# Mutating a minibinder against a DUF5626 protein

The target is a DUF5626 domain-containing protein from Lactobacillaceae, possibly just one domain of it.

Target sequence: MFTCGVILFGGVVSASAASFRVSHDVPLSWSASCTIVTSGDHIKNVKDVKTRARMGKITKAYVTHDAVNKVTLHISRKLGIVNYKSGLVAKVSKGKLIVTVI

The binder is a helical miniprotein of 82 residues.

Starting sequence: LEEVIAALNNFLEVVAEEGGEDLVNEINADLEAVKPSDSRRRYIRVFRKIARKLQRYVKKTGSSKAAQKLSDFLNAFRRFAQ

A model of the two together, with the target as the first chain:
Amino acid sequence: MFTCGVILFGGVVSASAASFRVSHDVPLSWSASCTIVTSGDHIKNVKDVKTRARMGKITKAYVTHDAVNKVTLHISRKLGIVNYKSGLVAKVSKGKLIVTVI
Amino acid sequence: LEEVIAALNNFLEVVAEEGGEDLVNEINADLEAVKPSDSRRRYIRVFRKIARKLQRYVKKTGSSKAAQKLSDFLNAFRRFAQ
């Protein structure tokens, strides 16, 4: 079972290309930004990833494609021997971007 | 602002090396609660709260390294709070 929707109706499939600037700032701790490139509600690429630690240092930053419309930017920080994990989850639905901080 | 953050970084690195990870985590949580839209008075209040915790750590541990970094932090905080 794979299609029971209303998606195919007019014989024309239209997927708008878009580019979303995502940024988040924790003023006393860290910041991150990236550009999310979409076609319709599908995330095609994540580029221009930038991260900054104000407290400690960034040890790792990477993106996972969790679904066709959802990505997570994973950020690891270290302050001395103490490790912190933070991130941004970006989801595109109906042409709109929703960003959640983890 | 950057001066205060740098001094706090230096203090917390000493604490982490001295095995005070609980304090490091506590201060990190205090810092992460501050948002871009918060006022300067909010920042001062948070730094004052942090200052008391740092002073308590130095008094409890007697660490001369931490005491030196505390002095740097208090000087930077005073300048920020002007």
């Amino acid at each position: 079972m794979f299609t029971c929707g209303v998606i195919l109706f007019g014989g024309v499939v239209s997927a708008s290309a878009a580019s979303f600037r995502v940024s988040h700032d924790v003023p006393l701790s860290w910041s991150a930004s990236c550009t999310i490139v979409t076609s319709g509600d599908h995330i095609k690429n994540v580029k221009d990833v930038k991260t900054r630690a104000r407290m400690g240092k960034i040890t790792k930053a990477y993106v996972t494609h969790d679904a066709v419309n959802k990505v997570t930017l994973h950020i690891s920080r270290k302050l001395g021997i103490v490790n912190y994990k933070s991130g941004l989850v970006a989801k595109v639905s109906k042409g709109k971007l929703i960003v959640t901080v983890i | 602002l950057e001066e205060v953050i740098a001094a706090l970084n230096n203090f917390l690195e000493v604490v982490a090396e001295e095995g005070g990870e609980d304090l490091v985590n506590e201060i990190n949580a205090d810092l992460e609660a501050v948002k871009p839209s918060d006022s300067r008075r909010r920042y001062i209040r948070v730094f004052r709260k942090i200052a008391r915790k740092l002073q308590r750590y130095v008094k409890k541990t007697g660490s001369s390294k931490a005491a030196q970094k505390l002095s740097d932090f208090l000087n930077a905080f005073r300048r920020f709070a002007q």

The site spans strands and loops of the target. It offers hydrophobic side chains, including Leu28, Met55, Leu79 and Val82, alongside the polar groups of Ser29, Arg77 and Tyr84. The binder meets it mainly with its first two helices.

All structures and outcomes here come from computational prediction, and none is measured. Each design is built from, and compared with, the best so far, called the parent.

## Design 1: alanine in place of Glu2, phenylalanine in place of Leu31

This pair is likely a large setback. In the parent, Glu2 only grazes the target, while Leu31 on helix 2 rests against target Leu28 and Met55. The variant cannot be placed reliably, so its contacts are unknown. Crowding by the ring is plausible, but this design does not separate the mutations.

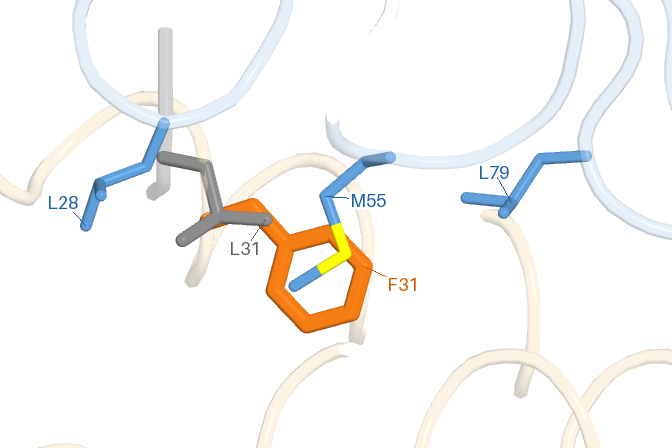
Phenylalanine (orange) replaces binder Leu31 (gray) near target Leu28, Met55 and Leu79 (blue). Dashes in these pictures mark polar contacts in a single prediction; the discussion ignores those that don't recur across predictions.

## Design 2: aspartate in place of Glu32

Predicted binding with this mutation is impaired. On helix 2, Glu32 lies against target Val26, hydrogen-bonds to Ser29 and forms a salt bridge with Arg77. Aspartate keeps only the Ser29 bond. It has the same charge but is one methylene shorter, which suggests that reach matters here.

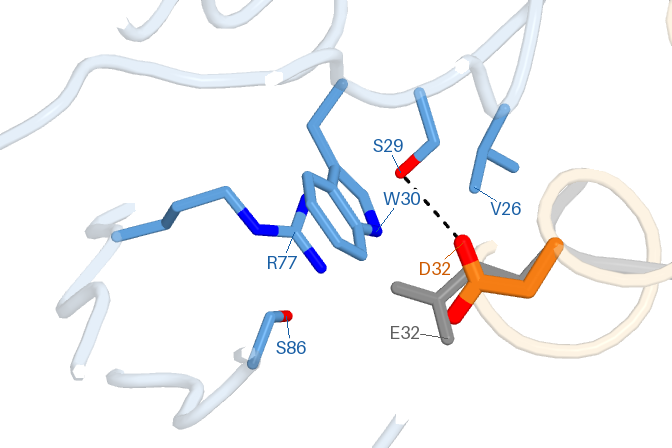
Aspartate replaces binder Glu32 near target Val26, Ser29 and Arg77.

## Design 3: glutamate in place of Ala16, serine in place of Pro36

Modeled together, these mutations appear to impair binding severely. Ala16 on helix 1 skims target Leu79, Gly80 and Ile81, and the loop residue Pro36 sits against target Asp25 and Pro27. No dependable binding arrangement emerges for the variant. A charge beside hydrophobic residues or a loosened loop could each be responsible.

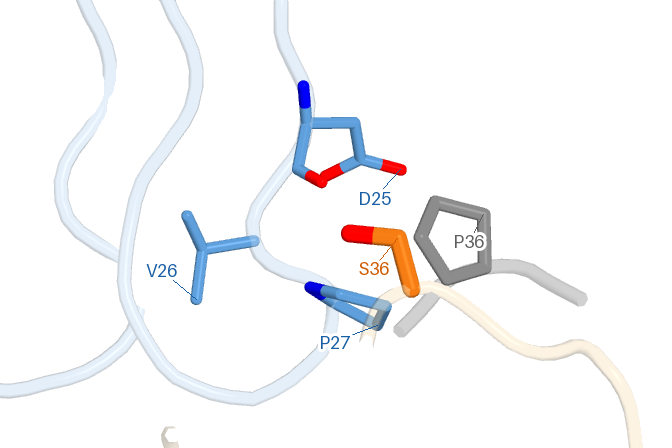
Serine replaces binder Pro36 near target Asp25 and Pro27, with the variant overlaid on the parent's pose.

## Design 4: tryptophan in place of both Val24 and Leu31

Computationally, this binder compares very unfavorably with the parent. Along helix 2, Val24 meets target Leu79 and Val82, and Leu31 meets target Leu28 and Met55. The variant's position on the target is uncertain. Tryptophan is also hydrophobic, but its bulk may exceed the room at either site.

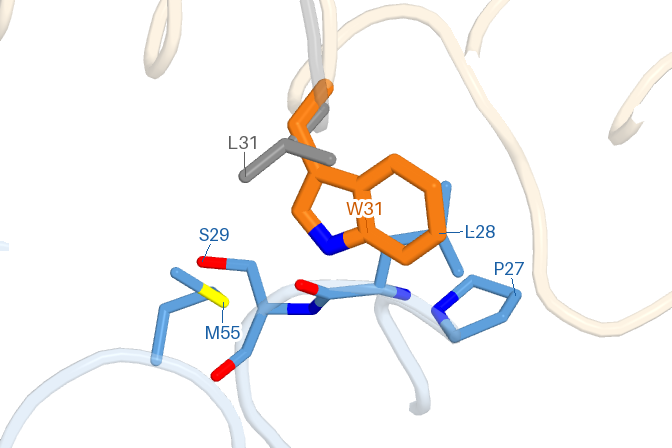
Tryptophan replaces binder Leu31 near target Leu28 and Met55, with the variant overlaid on the parent's pose.

## Design 5: aspartate in place of Asn28, phenylalanine in place of Tyr43

This variant's predicted affinity sinks far below the parent's. Binder Asn28 on helix 2 hydrogen-bonds to target Arg77 and leans on Tyr84, while binder Tyr43 on helix 3 touches target Leu28. Aspartate might seem a natural partner for arginine, yet no convincing complex results. The lost amide, the added charge or the missing tyrosine hydroxyl could be the cause.

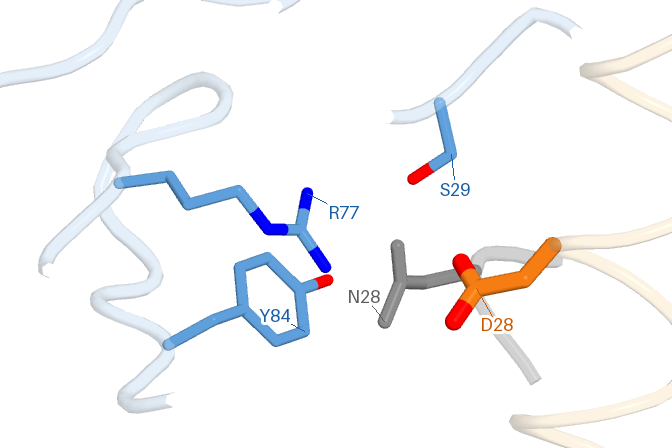
Aspartate replaces binder Asn28 near target Arg77 and Tyr84.

## Design 6: proline in place of Leu1

This mutation is likely an improvement. At the binder's N-terminus, leucine rests on target Leu28, whereas proline only brushes it. The lighter contact does not explain the gain. This design becomes the parent, carrying Pro1 forward.

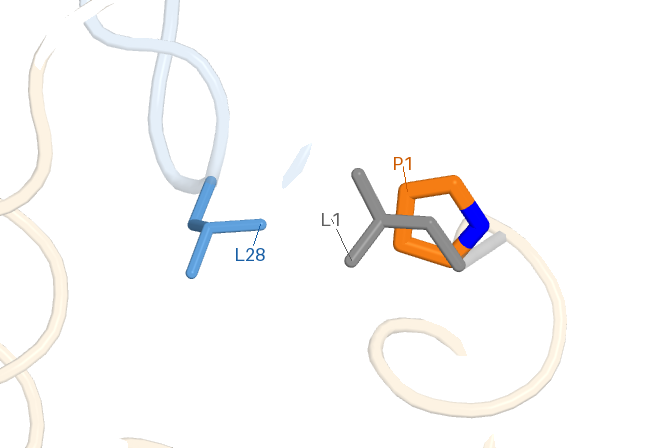
Proline replaces binder Leu1 beside target Leu28.

## Design 7: phenylalanine in place of Leu31

Predicted binding with this single mutation is severely impaired. Leucine's fit against target Leu28 and Met55 gives way to a complex too uncertain to interpret. Phenylalanine alone is therefore enough to produce a loss like that of design 1. Along with the tryptophan in design 4, this suggests a space that suits a branched side chain better than a broad, rigid ring.

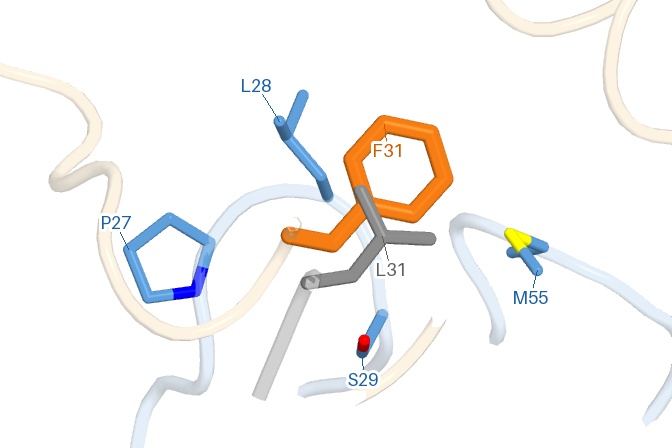
Phenylalanine replaces binder Leu31 near target Pro27, Leu28, Ser29 and Met55.

## Design 8: glutamate in place of Lys35, tyrosine in place of Phe47

When modeled, this pair appears to impair binding. Loop position 35 grazes target Pro27 before and after, and position 47 on helix 3 stays against target Leu28, so the contacts offer no explanation. The charge reversal or a hydroxyl in hydrophobic surroundings might carry a cost.

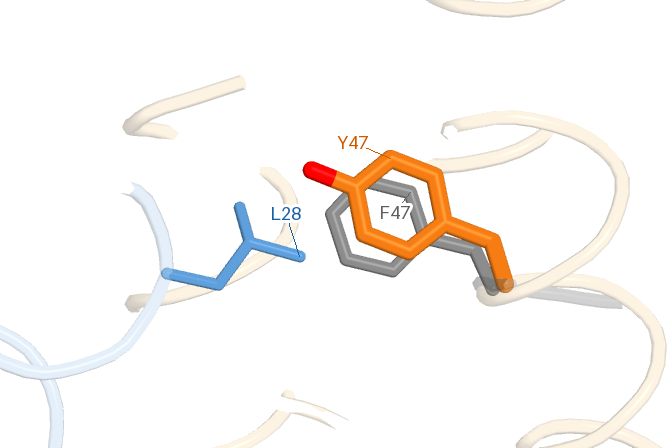
Tyrosine replaces binder Phe47 beside target Leu28.

## Design 9: serine in place of Glu32, valine in place of Tyr43

In the calculation, this design binds far less favorably than the parent. Serine loses the salt bridge to target Arg77 and only skims Val26 and Ser29. Valine scarcely reaches target Leu28, where tyrosine covers both it and Pro27.

The losses spread: binder Leu8 leaves target Met55, binder Val24 leaves target Leu79, and binder Asn28 loses its bond to target Arg77. Shortening these side chains together may unsettle the whole interface.

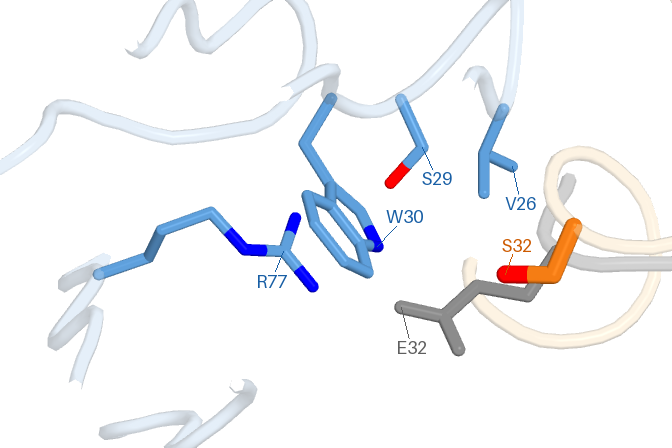
Serine replaces binder Glu32 near target Val26, Ser29 and Arg77.

## Design 10: tryptophan in place of Leu31, leucine in place of Glu32

Expected affinity falls far below the parent's, and the variant finds no trustworthy placement. Tryptophan probably crowds target Leu28 and Met55, consistent with the earlier aromatics at position 31. Leucine cannot reproduce glutamate's salt bridge to target Arg77, although its share of the loss is unknown.

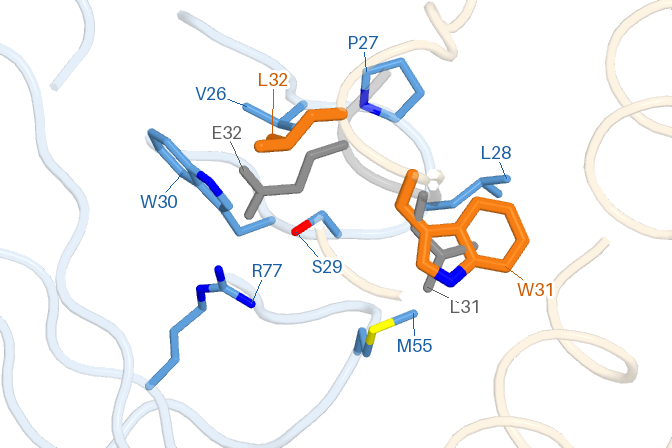
Tryptophan and leucine replace binder Leu31 and Glu32 near target Leu28, Met55 and Arg77.

## Design 11: isoleucine in place of Val34, tyrosine in place of Phe80

This pair is likely a step forward. In the loop after helix 2, isoleucine keeps valine's contact with target Leu28 and also reaches Pro27. Position 80 on helix 4 has no lasting target contact in either form. Elsewhere, binder Ala16 settles against target Gly80, and binder Asn28 against target Leu79.

Isoleucine's extra carbon is an appealing explanation, but an indirect effect of Tyr80 remains possible. Both mutations pass into the new parent.

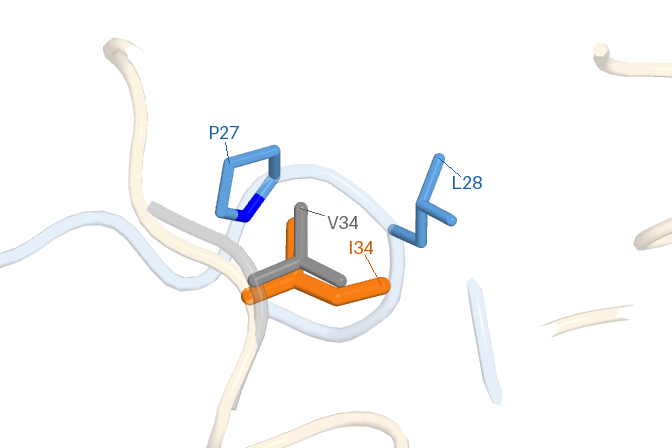
Isoleucine replaces binder Val34 near target Pro27 and Leu28.

## Design 12: isoleucine in place of Leu8, methionine in place of Val24

Binding with these mutations is predicted to weaken. Position 8 on helix 1 still touches target Met55. Methionine keeps target Val82 and adds Gly80, Ile81 and a backbone hydrogen bond to Tyr84, but both it and binder Asn28 lose target Leu79. New contacts need not mean a better design: the Leu79 packing may be worth more, or the beta-branched isoleucine may suit its helix less well.

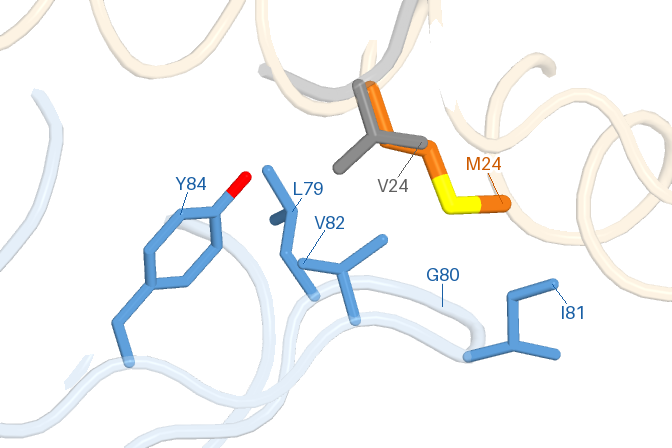
Methionine replaces binder Val24 near target Leu79, Val82 and Tyr84.

## Design 13: phenylalanine in place of Leu12, tyrosine in place of Glu32

Modeled together, these mutations appear to leave binding about unchanged. Phenylalanine on helix 1 retains leucine's contacts with target Met55 and Leu79. Like Glu32 in the current parent, tyrosine lies against target Val26 and hydrogen-bonds to Trp30, but it trades the Arg77 salt bridge for a hydrogen bond.

A polar group with enough reach may thus serve without a charge, though the mutations could also offset each other. Neither is carried forward.

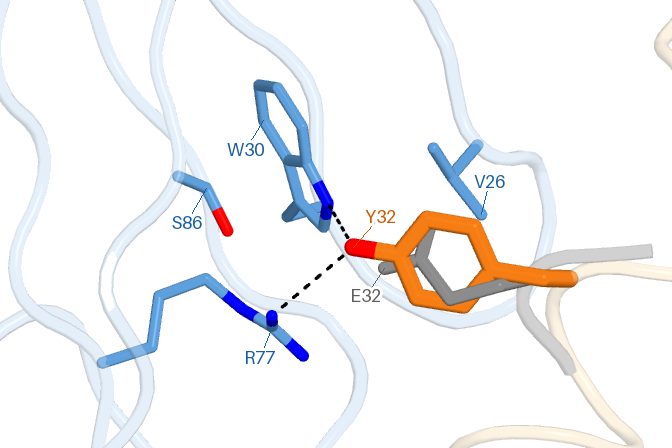
Tyrosine replaces binder Glu32 near target Val26, Trp30 and Arg77.

## Design 14: histidine in place of Lys35

Computationally, this binder fares much worse than the parent and cannot be positioned with confidence. Lys35 makes only glancing contact with target Pro27, so the contacts do not account for so large a loss. Lysine may help through its charge or by supporting the loop, and either would also fit design 8.

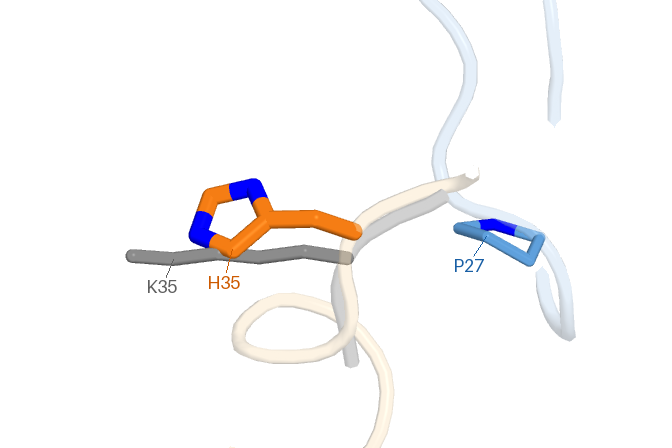
Histidine replaces binder Lys35 beside target Pro27.

## Design 15: methionine in place of Pro1, asparagine in place of Ile5

This variant's predicted affinity drops far below the parent's. Pro1 by now rests on target Leu28, as does its replacement. Ile5 on helix 1 spans target Leu28, Arg54 and Met55, but asparagine keeps only Leu28. Binder Asn9 also loses its hydrogen bond to the backbone of target Arg54, although binder Tyr43 gains target Pro27. A polar residue on this hydrophobic face is the likelier cause, but losing proline may contribute.

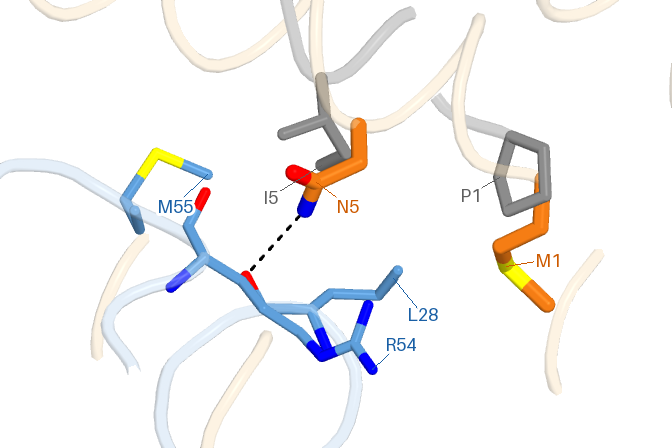
Methionine and asparagine replace binder Pro1 and Ile5 near target Leu28, Arg54 and Met55.

## Design 16: arginine in place of both Lys49 and Gln55

This pair is likely an improvement. Both binder positions lie on helix 3, and neither consistently touches the target before or after, so the contacts leave the gain unexplained. Helix stability or the added positive charge might play a part. Both arginines are kept.

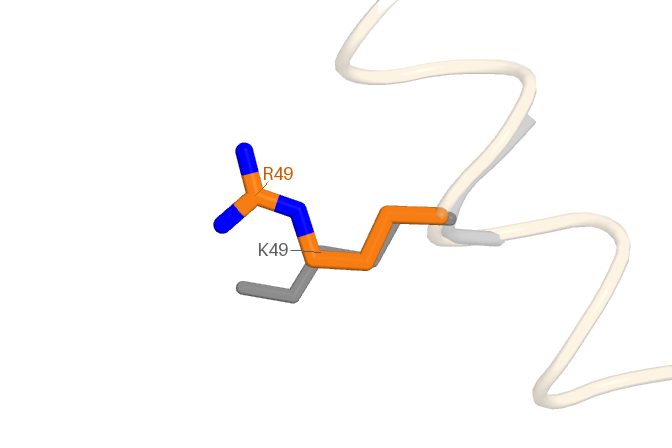
Arginine replaces binder Lys49, with no target residue close enough to show.

## The best design

Design 16 is the best overall and is predicted to be far better than the start, with a confidently modeled interface. It carries the new residues Pro1, Ile34, Arg49, Arg55 and Tyr80.

Final sequence: PEEVIAALNNFLEVVAEEGGEDLVNEINADLEAIKPSDSRRRYIRVFRRIARKLRRYVKKTGSSKAAQKLSDFLNAFRRYAQ

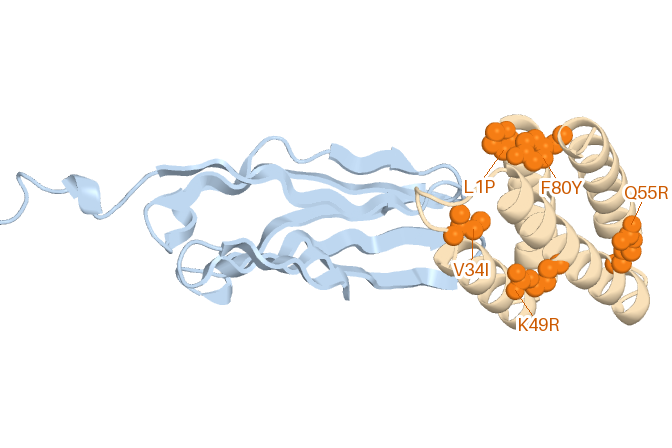
The final complex shows the target in pale blue and the binder in pale orange, with side chains that differ from the start as orange spheres.

## What this target wants from a binder

The predictions favor a closely fitted hydrophobic face. Binder Ile5, Leu31, Ile34, Tyr43 and Phe47 surround target Leu28, while binder Leu8, Leu12 and Val24 cover the patch formed by target Met55 and Leu79. Leucine is favored at position 31, where every design with an aromatic does much worse.

Polar contacts complete the modeled interface. Binder Asn9 bonds to the target backbone, Asn25 to target Tyr84, and Asn28 and Glu32 to target Arg77. Position 32 seems to need length and a polar tip, as glutamate or perhaps tyrosine provides.

The predictions also favor proline at binder position 1, lysine at 35 and the arginine pair on helix 3, despite their modest or absent contact. They disfavor shortening position 32 and, on the less certain evidence of paired mutations, enlarging position 24 or making position 5 polar.